The binder covers a surface of loops and strands rich in tyrosine, tryptophan, glycine and proline, on a bacterial 4-fold beta flower domain-containing protein. The starting design is an 86-residue minibinder that meets it with two helices. Every structure and binding outcome here is a computed prediction, with no affinity measurement behind it.

Target sequence: MIIFLYDSHGKAIAYRRTADDRWLWDTHGHWLGWFPWGDNDAYSKDGKYLGTIIDNRLLKRISQPYRGYPGYPGYPGYAGYPGYGGYAGYYSVPSGYRDLTLGG

Starting binder sequence: NLSEKDLEKMRKEAKKEIKRIKKLIKKGATSDKNILKAEAAWGFANFMKNRLEEMDSPEAQETKKLVAELISTLDRYEALAEKLNQ

This is the structural model for those sequences.
């Protein structure tokens, strides 16, 4: 089952193909990042901290400590357009987090 | 802040990618799928280069050389893909 991830305003910004997907995809199915330590911290394909999954949101911890070299996982392919993710509603952003800027 | 373990992992991954990209060059394999593989490798190569920039140990210098070789190999692939896909 596809798992959509939303910003704090309820807009779908990413997805995983399943709850155990090691890859994170943008809403057009292109590789966005991955989970090098098997927890909720996502890293970009360039190896930079991208954000953290909290509930069904993908939010960026303002002060992310260095966690070591995340490794290089190889290109995982194209996951495909996942369909419309819907609207998840507003989410009160926890202290120490902010929305991502995915324009880059 | 990279440990020797991190540097060894970077060198191993760089060597593996150099070998893979050289095979793509030899075969002239410039499909969209292979170009996307090279683009991902570019991202990690630049990440490694930036993380190594301030390090001067012998192990870091060895790692820098491999990352530079990966970048050079990716440049060659990009040039090949431009020519073959025109």
């Amino acid at each position: 089952m596809i798992i959509f991830l939303y910003d704090s305003h309820g807009k779908a910004i990413a997805y995983r193909r399943t709850a155990d997907d090691r890859w994170l995809w943008d809403t057009h199915g292109h590789w966005l990042g991955w989970f090098p330590w098997g927890d909720n911290d996502a890293y970009s394909k360039d190896g930079k901290y991208l954000g953290t999954i909290i509930d069904n949101r993908l939010l960026k911890r303002i002060s992310q400590p260095y966690r070591g070299y995340p490794g290089y996982p190889g290109y995982p392919g194209y996951a495909g357009y996942p369909g419309y993710g819907g609207y998840a509603g507003y989410y009160s952003v926890p202290s120490g987090y902010r929305d991502l800027t995915l324009g880059g | 802040n990279l440990s020797e373990k991190d540097l060894e992992k970077m060198r191993k991954e760089a060597k593996k990618e150099i070998k893979r990209i050289k095979k793509l060059i030899k075969k002239g394999a410039t499909s969209d799928k292979n170009i996307l593989k090279a683009e991902a490798a570019w991202g990690f190569a630049n990440f490694m280069k930036n993380r190594l920039e301030e390090m001067d140990s012998p192990e870091a210098q060895e790692t820098k050389k491999l990352v530079a070789e990966l970048i050079s190999t990716l440049d060659r692939y990009e040039a090949l893909a431009e020519k073959l896909n025109q």

Each trial changes the current lead, initially this starting design. Changes always refer to the binder, while numbered tyrosines, tryptophans and prolines belong to the target unless stated otherwise.

Against the current lead, L2G+E13L+F44D likely loses on binding. The variant has no reliably modelled placement. Leucine cannot make the hydrogen bonds that the binder's Glu13, in helix 1, forms with Tyr69 and the Tyr72 backbone. In helix 2, aspartate puts a charge where Phe44 lay against the target's Gly71, Tyr72 and Pro73. Either could be costly.

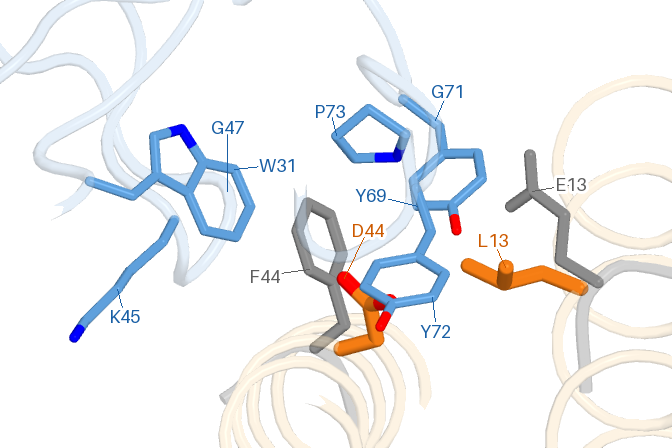
F44D and E13L are overlaid on the earlier pose near Tyr69 and Tyr72, with old side chains gray, new ones orange and target residues blue. These views use one predicted model apiece and draw its polar contacts as dashes; the text counts only contacts that most of the models share.

The L2I+D6I+M10Y mutant should bind less avidly than the current lead. The binder's Asp6 and Met10 both touch Tyr69 from helix 1, and branched or bulkier replacements may fit poorly around that ring. With no dependable pose, this remains an inference.

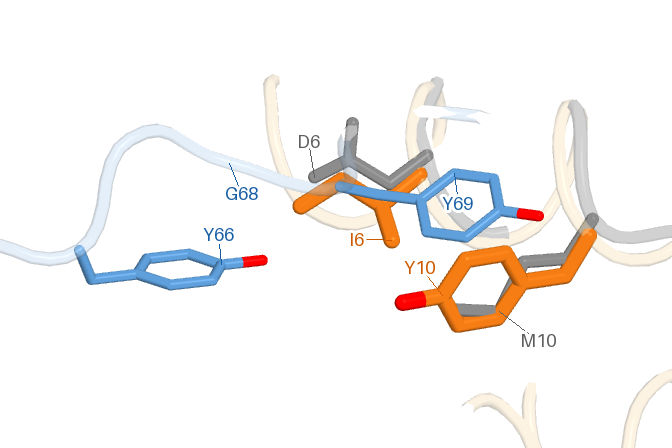
D6I and M10Y are overlaid on the earlier pose beside the target's Tyr66, Gly68 and Tyr69.

Set against the current lead, M10Y+E13K+A41W has inferior predicted binding. Its position on the target is uncertain. Lysine removes the hydrogen-bond acceptor at binder position 13, while large rings replace Met10 beside Tyr69 and Ala41, which only grazed Tyr72.

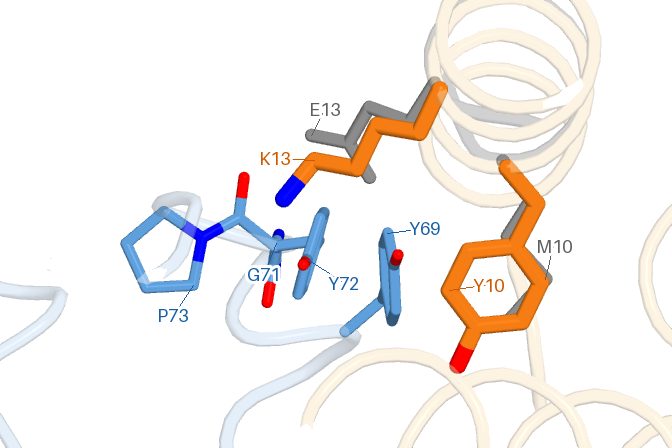
E13K and M10Y are overlaid on the earlier pose near Tyr69 and Tyr72.

With E13D+A40I+R51Q, predicted binding improves greatly, and this becomes the current lead. The binder's shorter Asp13 keeps the bonds to Tyr69 and the Tyr72 backbone. Where Ala40 reached only Tyr75, Ile40 also meets Trp23, Trp31 and Pro76, a cluster of rings suited to a larger hydrophobic side chain. Gln51 trades arginine's bond to Tyr66 for bonds to the backbone of the target's Arg67 and Gly68. The whole binder shifts, and its Glu17 now bonds to Tyr72 and Tyr75, so no single change can take the credit.

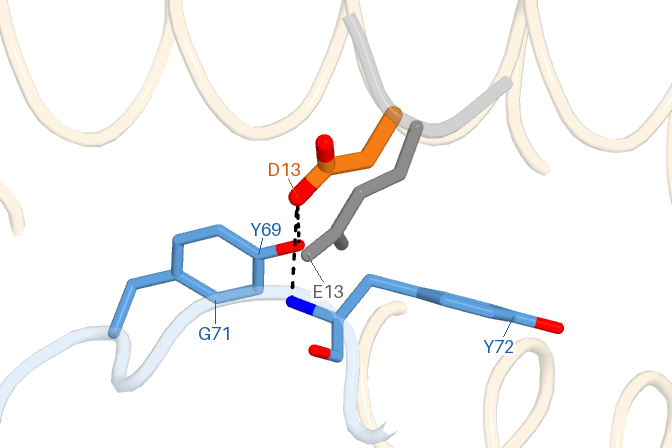
E13D is shown with the target's Tyr69, Gly71 and Tyr72.

For L2Y+D13S+F44H, predicted binding moves sharply downward. No trustworthy pose emerges. Serine may be too short to reproduce the bonds of the binder's Asp13, and histidine offers Tyr72 and Pro73 a more polar ring than Phe44 did.

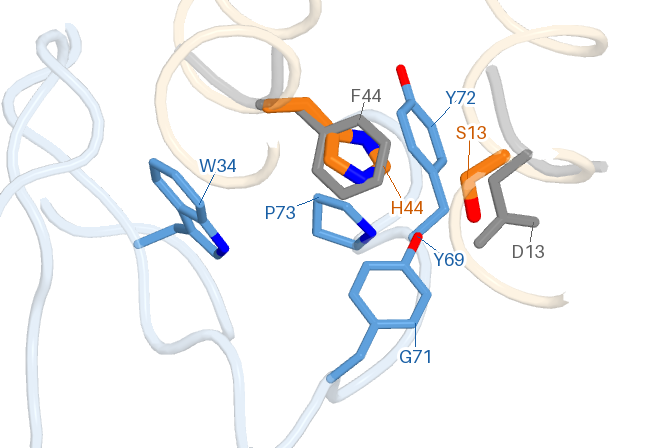
F44H and D13S are overlaid on the earlier pose near Tyr69, Tyr72 and Pro73.

Against the current lead, L2Y+D6W+L36F likely ties on binding. In the binder's opening loop, tyrosine loses Leu2's contact with the target's Gly68 and Tyr69, but the tryptophan at position 6 touches both. In helix 2, Phe36 keeps leucine's contact with Trp31 and adds Trp25 and Pro76. Gains and losses may cancel, and the lead stays.

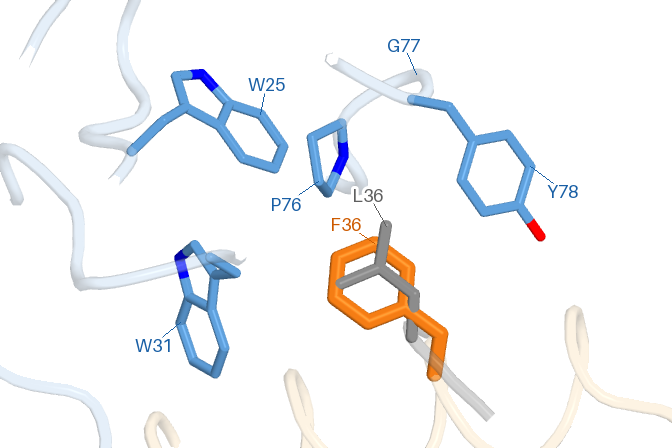
L36F is shown with Trp25, Trp31 and Pro76.

The L2V+D13R+F47P mutant should bind far less avidly than the current lead. It cannot be placed with confidence. The binder's Phe47 had nestled among Trp34, Pro36, Trp37, Tyr43 and Pro70; proline removes that ring and may distort helix 2. Arginine also reverses the charge beside Tyr69.

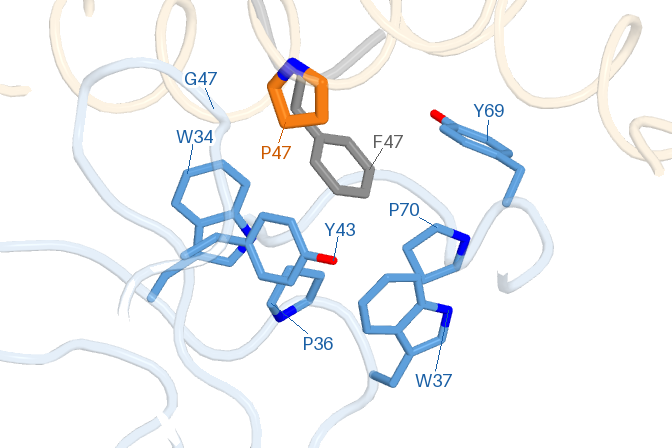
F47P is overlaid on the earlier pose among Trp34, Tyr43 and Pro70.

Compared with the current lead, N1Q+L36A has far inferior predicted binding. The binder's Gln1 gains a backbone hydrogen bond to Tyr66, but Ala36 touches Tyr75 instead of Trp31. Its Glu17 loses the bonds to Tyr72 and Tyr75, and Arg20 leaves Tyr75. Leucine's bulk may help seat both helices, though this pairing cannot prove it.

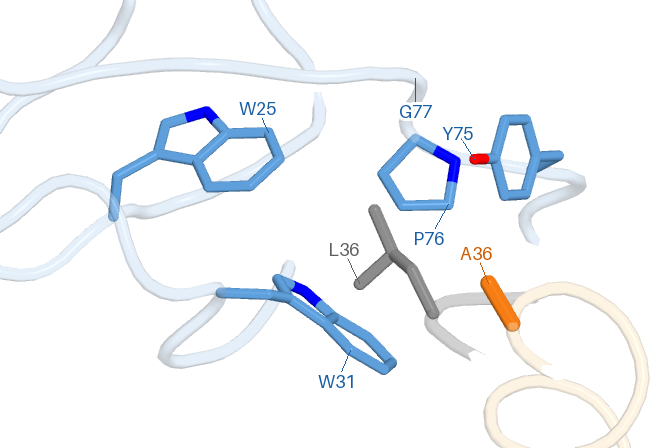
L36A is shown with Trp25, Trp31 and Tyr75.

With D13A+R20M+G43S, predicted binding deteriorates greatly. The pose is unresolved. Alanine cannot make Asp13's side-chain hydrogen bonds, and methionine replaces the arginine beside Tyr75. The binder's Gly43 skims Trp31 and Trp34, where even serine might be cramped.

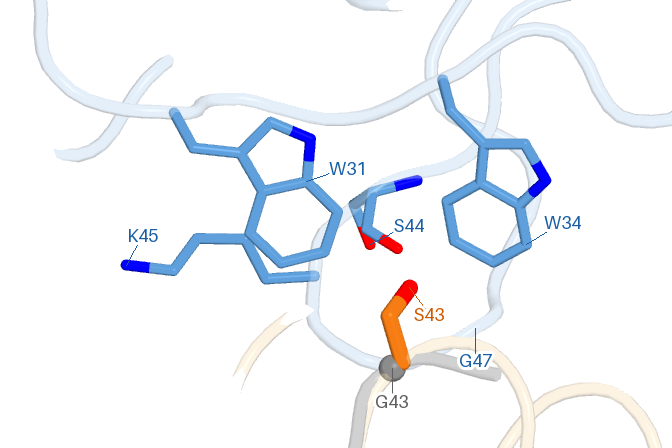
G43S is overlaid on the earlier pose near the target's Trp31, Trp34 and Lys45.

For M10V+D13V+F47I, predicted binding falls steeply. No convincing placement is found. Valine shortens the side chain at binder position 10 and removes the carboxylate at 13, both beside Tyr69. All three replacements branch close to the backbone, which tends to suit helices poorly.

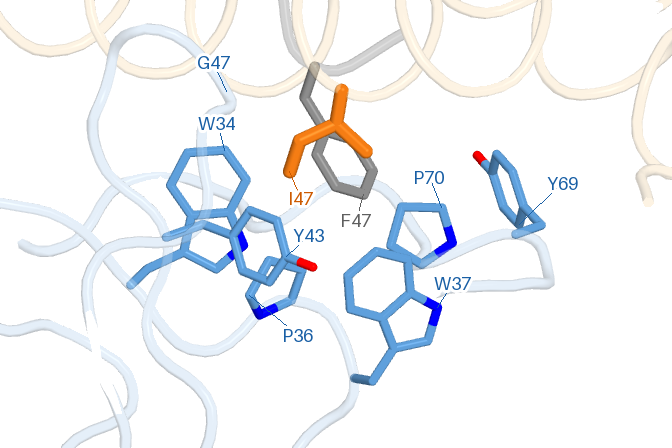
F47I is shown with Trp34, Tyr43 and Pro70.

Against the current lead, E39K+F44E+F47Y likely loses heavily on binding. Its modelled pose is unreliable. The charge beside Trp31 flips, glutamate replaces the binder's hydrophobic Phe44, and position 47 gains a hydroxyl. Burying polar groups without partners is costly, which may explain the loss.

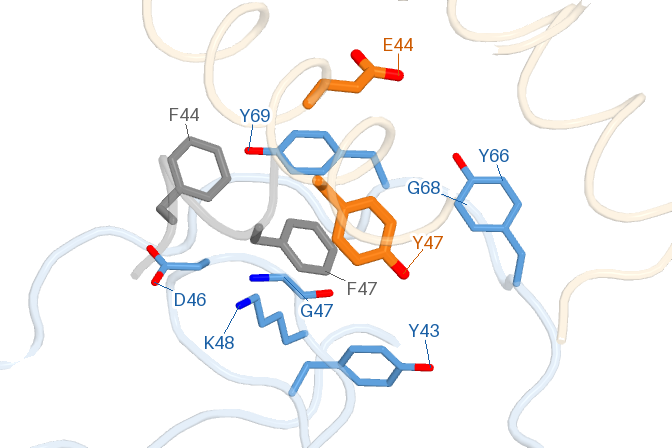
F47Y and F44E are shown with the target's Tyr43, Asp46 and Tyr69.

The R20K+F47M+M48G mutant should bind less avidly than the current lead. Of phenylalanine's partners, the binder's Met47 retains only Pro70. Gly48 gives up methionine's contact with Tyr69, Lys20 lets go of Tyr75, and Asp13 loses its bond to the Tyr72 backbone. The interface appears to loosen along both helices.

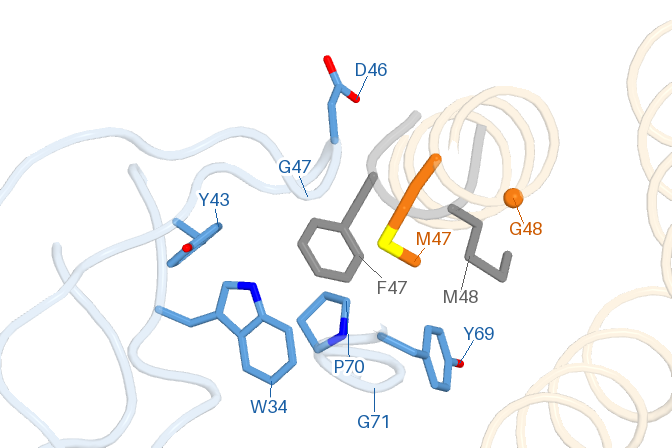
F47M and M48G are shown with Trp34, Tyr69 and Pro70.

Set against the current lead, E17W+F44Q+F47L has far inferior predicted binding. No firm pose is obtained. Tryptophan replaces the binder's Glu17, which bonded to Tyr72 and Tyr75, with a bulky ring, while leucine shrinks position 47. Glutamine is another polar replacement at 44, again accompanying a loss.

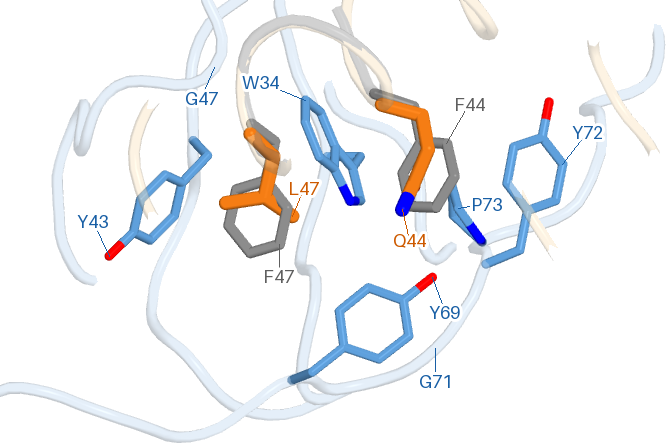
F47L and F44Q are overlaid on the earlier pose near Trp34, Tyr43 and Tyr72.

With M10V+G43D+N50Q, predicted binding deteriorates sharply. The variant's placement is doubtful. Aspartate adds bulk and charge where the binder's Gly43 passes the tryptophans, and glutamine may overshoot the bond from Asn50 to the backbone of the target's Gly47. Valine again shortens the side chain facing Tyr69.

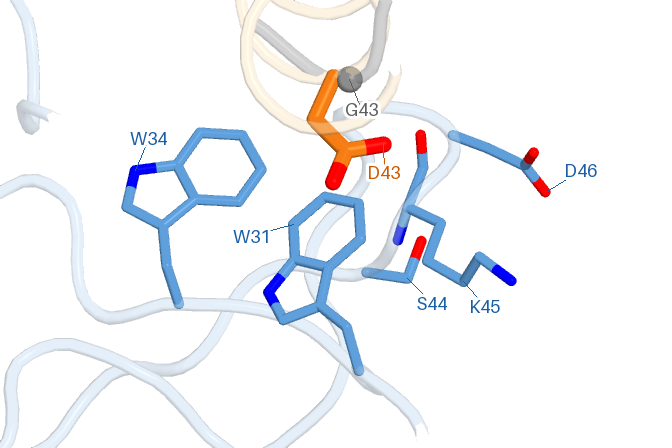
G43D is overlaid on the earlier pose near the target's Trp31, Trp34 and Asp46.

For E17M+F47L, predicted binding moves upward, making this the current lead. The binder's Met17 gives up glutamate's hydrogen bonds but stays against Tyr72. Leu47 loses Trp37 yet retains Trp34, Pro36, Tyr43 and Pro70. The binder's Asn46 and Asn50 gain backbone partners in the target's Lys45 and Asp46, respectively, perhaps because leucine lets helix 2 settle closer. The earlier loss involving F47L therefore probably came from its companion changes.

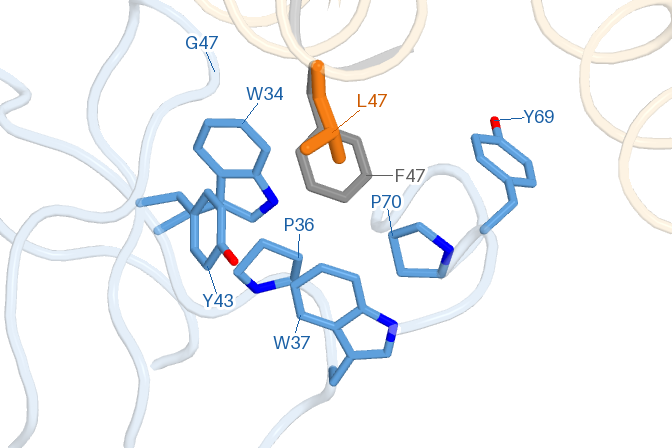
F47L is shown with Trp34, Pro36, Tyr43 and Pro70.

Against the current lead, L2F+D6T+D13H likely loses by a wide margin on binding. The binder's Phe2 and Thr6 still touch Tyr69, and His13 still bonds to it. However, position 13 loses its bond to the Tyr72 backbone, and the binder's first two residues lose their backbone bonds to Tyr66. Touching Tyr69 seems insufficient by itself.

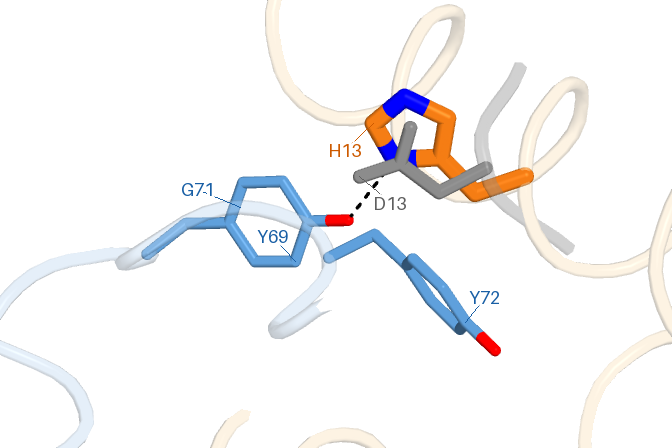
D13H is shown with the target's Tyr69, Gly71 and Tyr72.

The E8K+M17L+F44I mutant should bind more avidly than the current lead, and replaces it. Binder position 8 makes no lasting target contact before or after. Leu17 stays against Tyr72, as does Ile44, which gives up the target's Gly71 and Pro73. These contacts do not explain the gain, but they suggest that position 44 needs no aromatic ring.

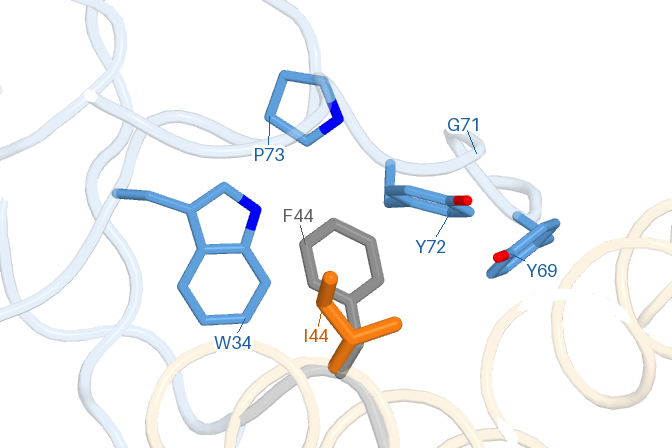
F44I is shown with the target's Gly71, Tyr72 and Pro73.

Compared with the current lead, L17E+K37M+I40A has inferior predicted binding. The binder's Glu17 and Met37 preserve contact with Tyr72 and Tyr75, respectively. Ala40 keeps Tyr75 and Pro76 but cannot reach Trp23 or Trp31, and Leu36 also leaves Trp31. Retreat from the tryptophans is a plausible cause, although the restored charge at 17 may contribute.

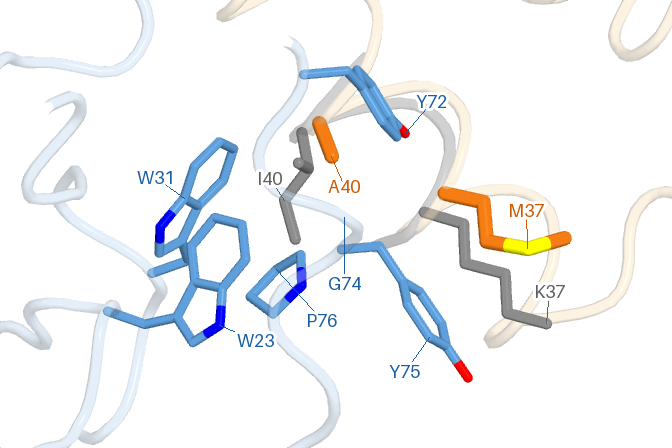
I40A and K37M are shown with Trp23, Trp31, Tyr75 and Pro76.

With L17A+R20G+E39P, predicted binding deteriorates. The binder's Ala17 still touches Tyr72, and its new proline still touches Trp31, but Leu47 loses the target's Tyr43 and Gly47. Glycine in helix 1 and proline in helix 2 may weaken the scaffold that positions these side chains.

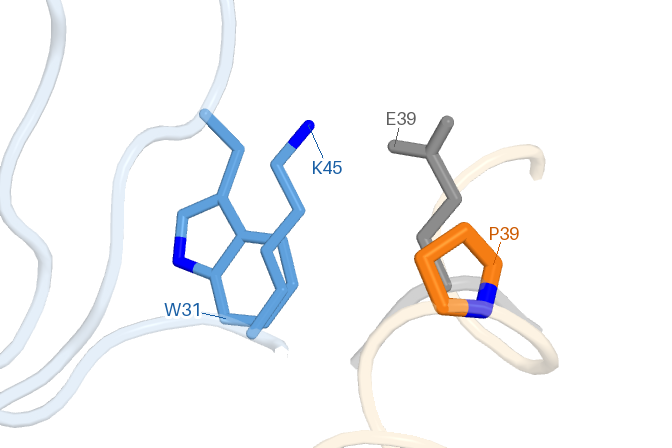
E39P is shown with the target's Trp31 and Lys45.

The best design overall is thus the lead established by E8K+M17L+F44I. It differs from the start by E8K+E13D+E17L+A40I+F44I+F47L+R51Q, has a confidently modelled interface, and is predicted to bind far better.

Final binder sequence: NLSEKDLKKMRKDAKKLIKRIKKLIKKGATSDKNILKAEIAWGIANLMKNQLEEMDSPEAQETKKLVAELISTLDRYEALAEKLNQ

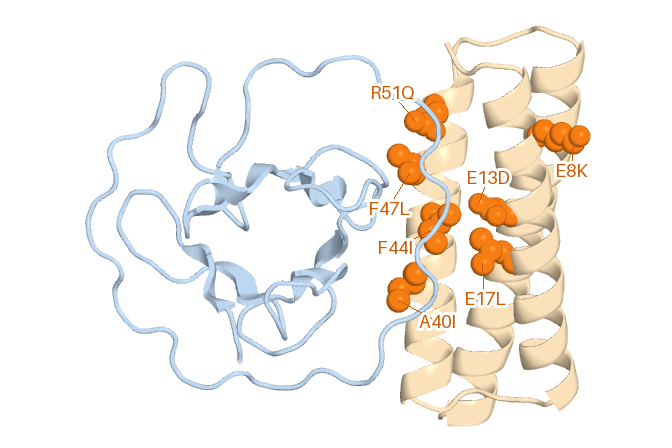
The final complex shows the target in pale blue and the binder in pale orange, with side chains that differ from the start as orange spheres.

For this target, the predictions favor hydrophobic side chains against its rings, supported by well-placed hydrogen bonds. On the binder, Asp13 bonds to Tyr69, which Leu2, Asp6, Lys9, Met10 and Met48 surround. Leu17 and Ile44 cover Tyr72, Leu36 and Ile40 reach the tryptophans around Trp31, and Leu47 fits among Trp34, Tyr43 and Pro70. The binder's Asn46, Asn50 and Gln51 supply amides that bond to the target's loop backbone.

The predictions discourage losing the carboxylate at binder position 13, placing polar residues at 44, trimming 36 or 40 to alanine, enlarging Gly43, and introducing proline or additional glycine into the helices. Because every trial combines changes, these preferences are inferred from patterns and remain untested one at a time.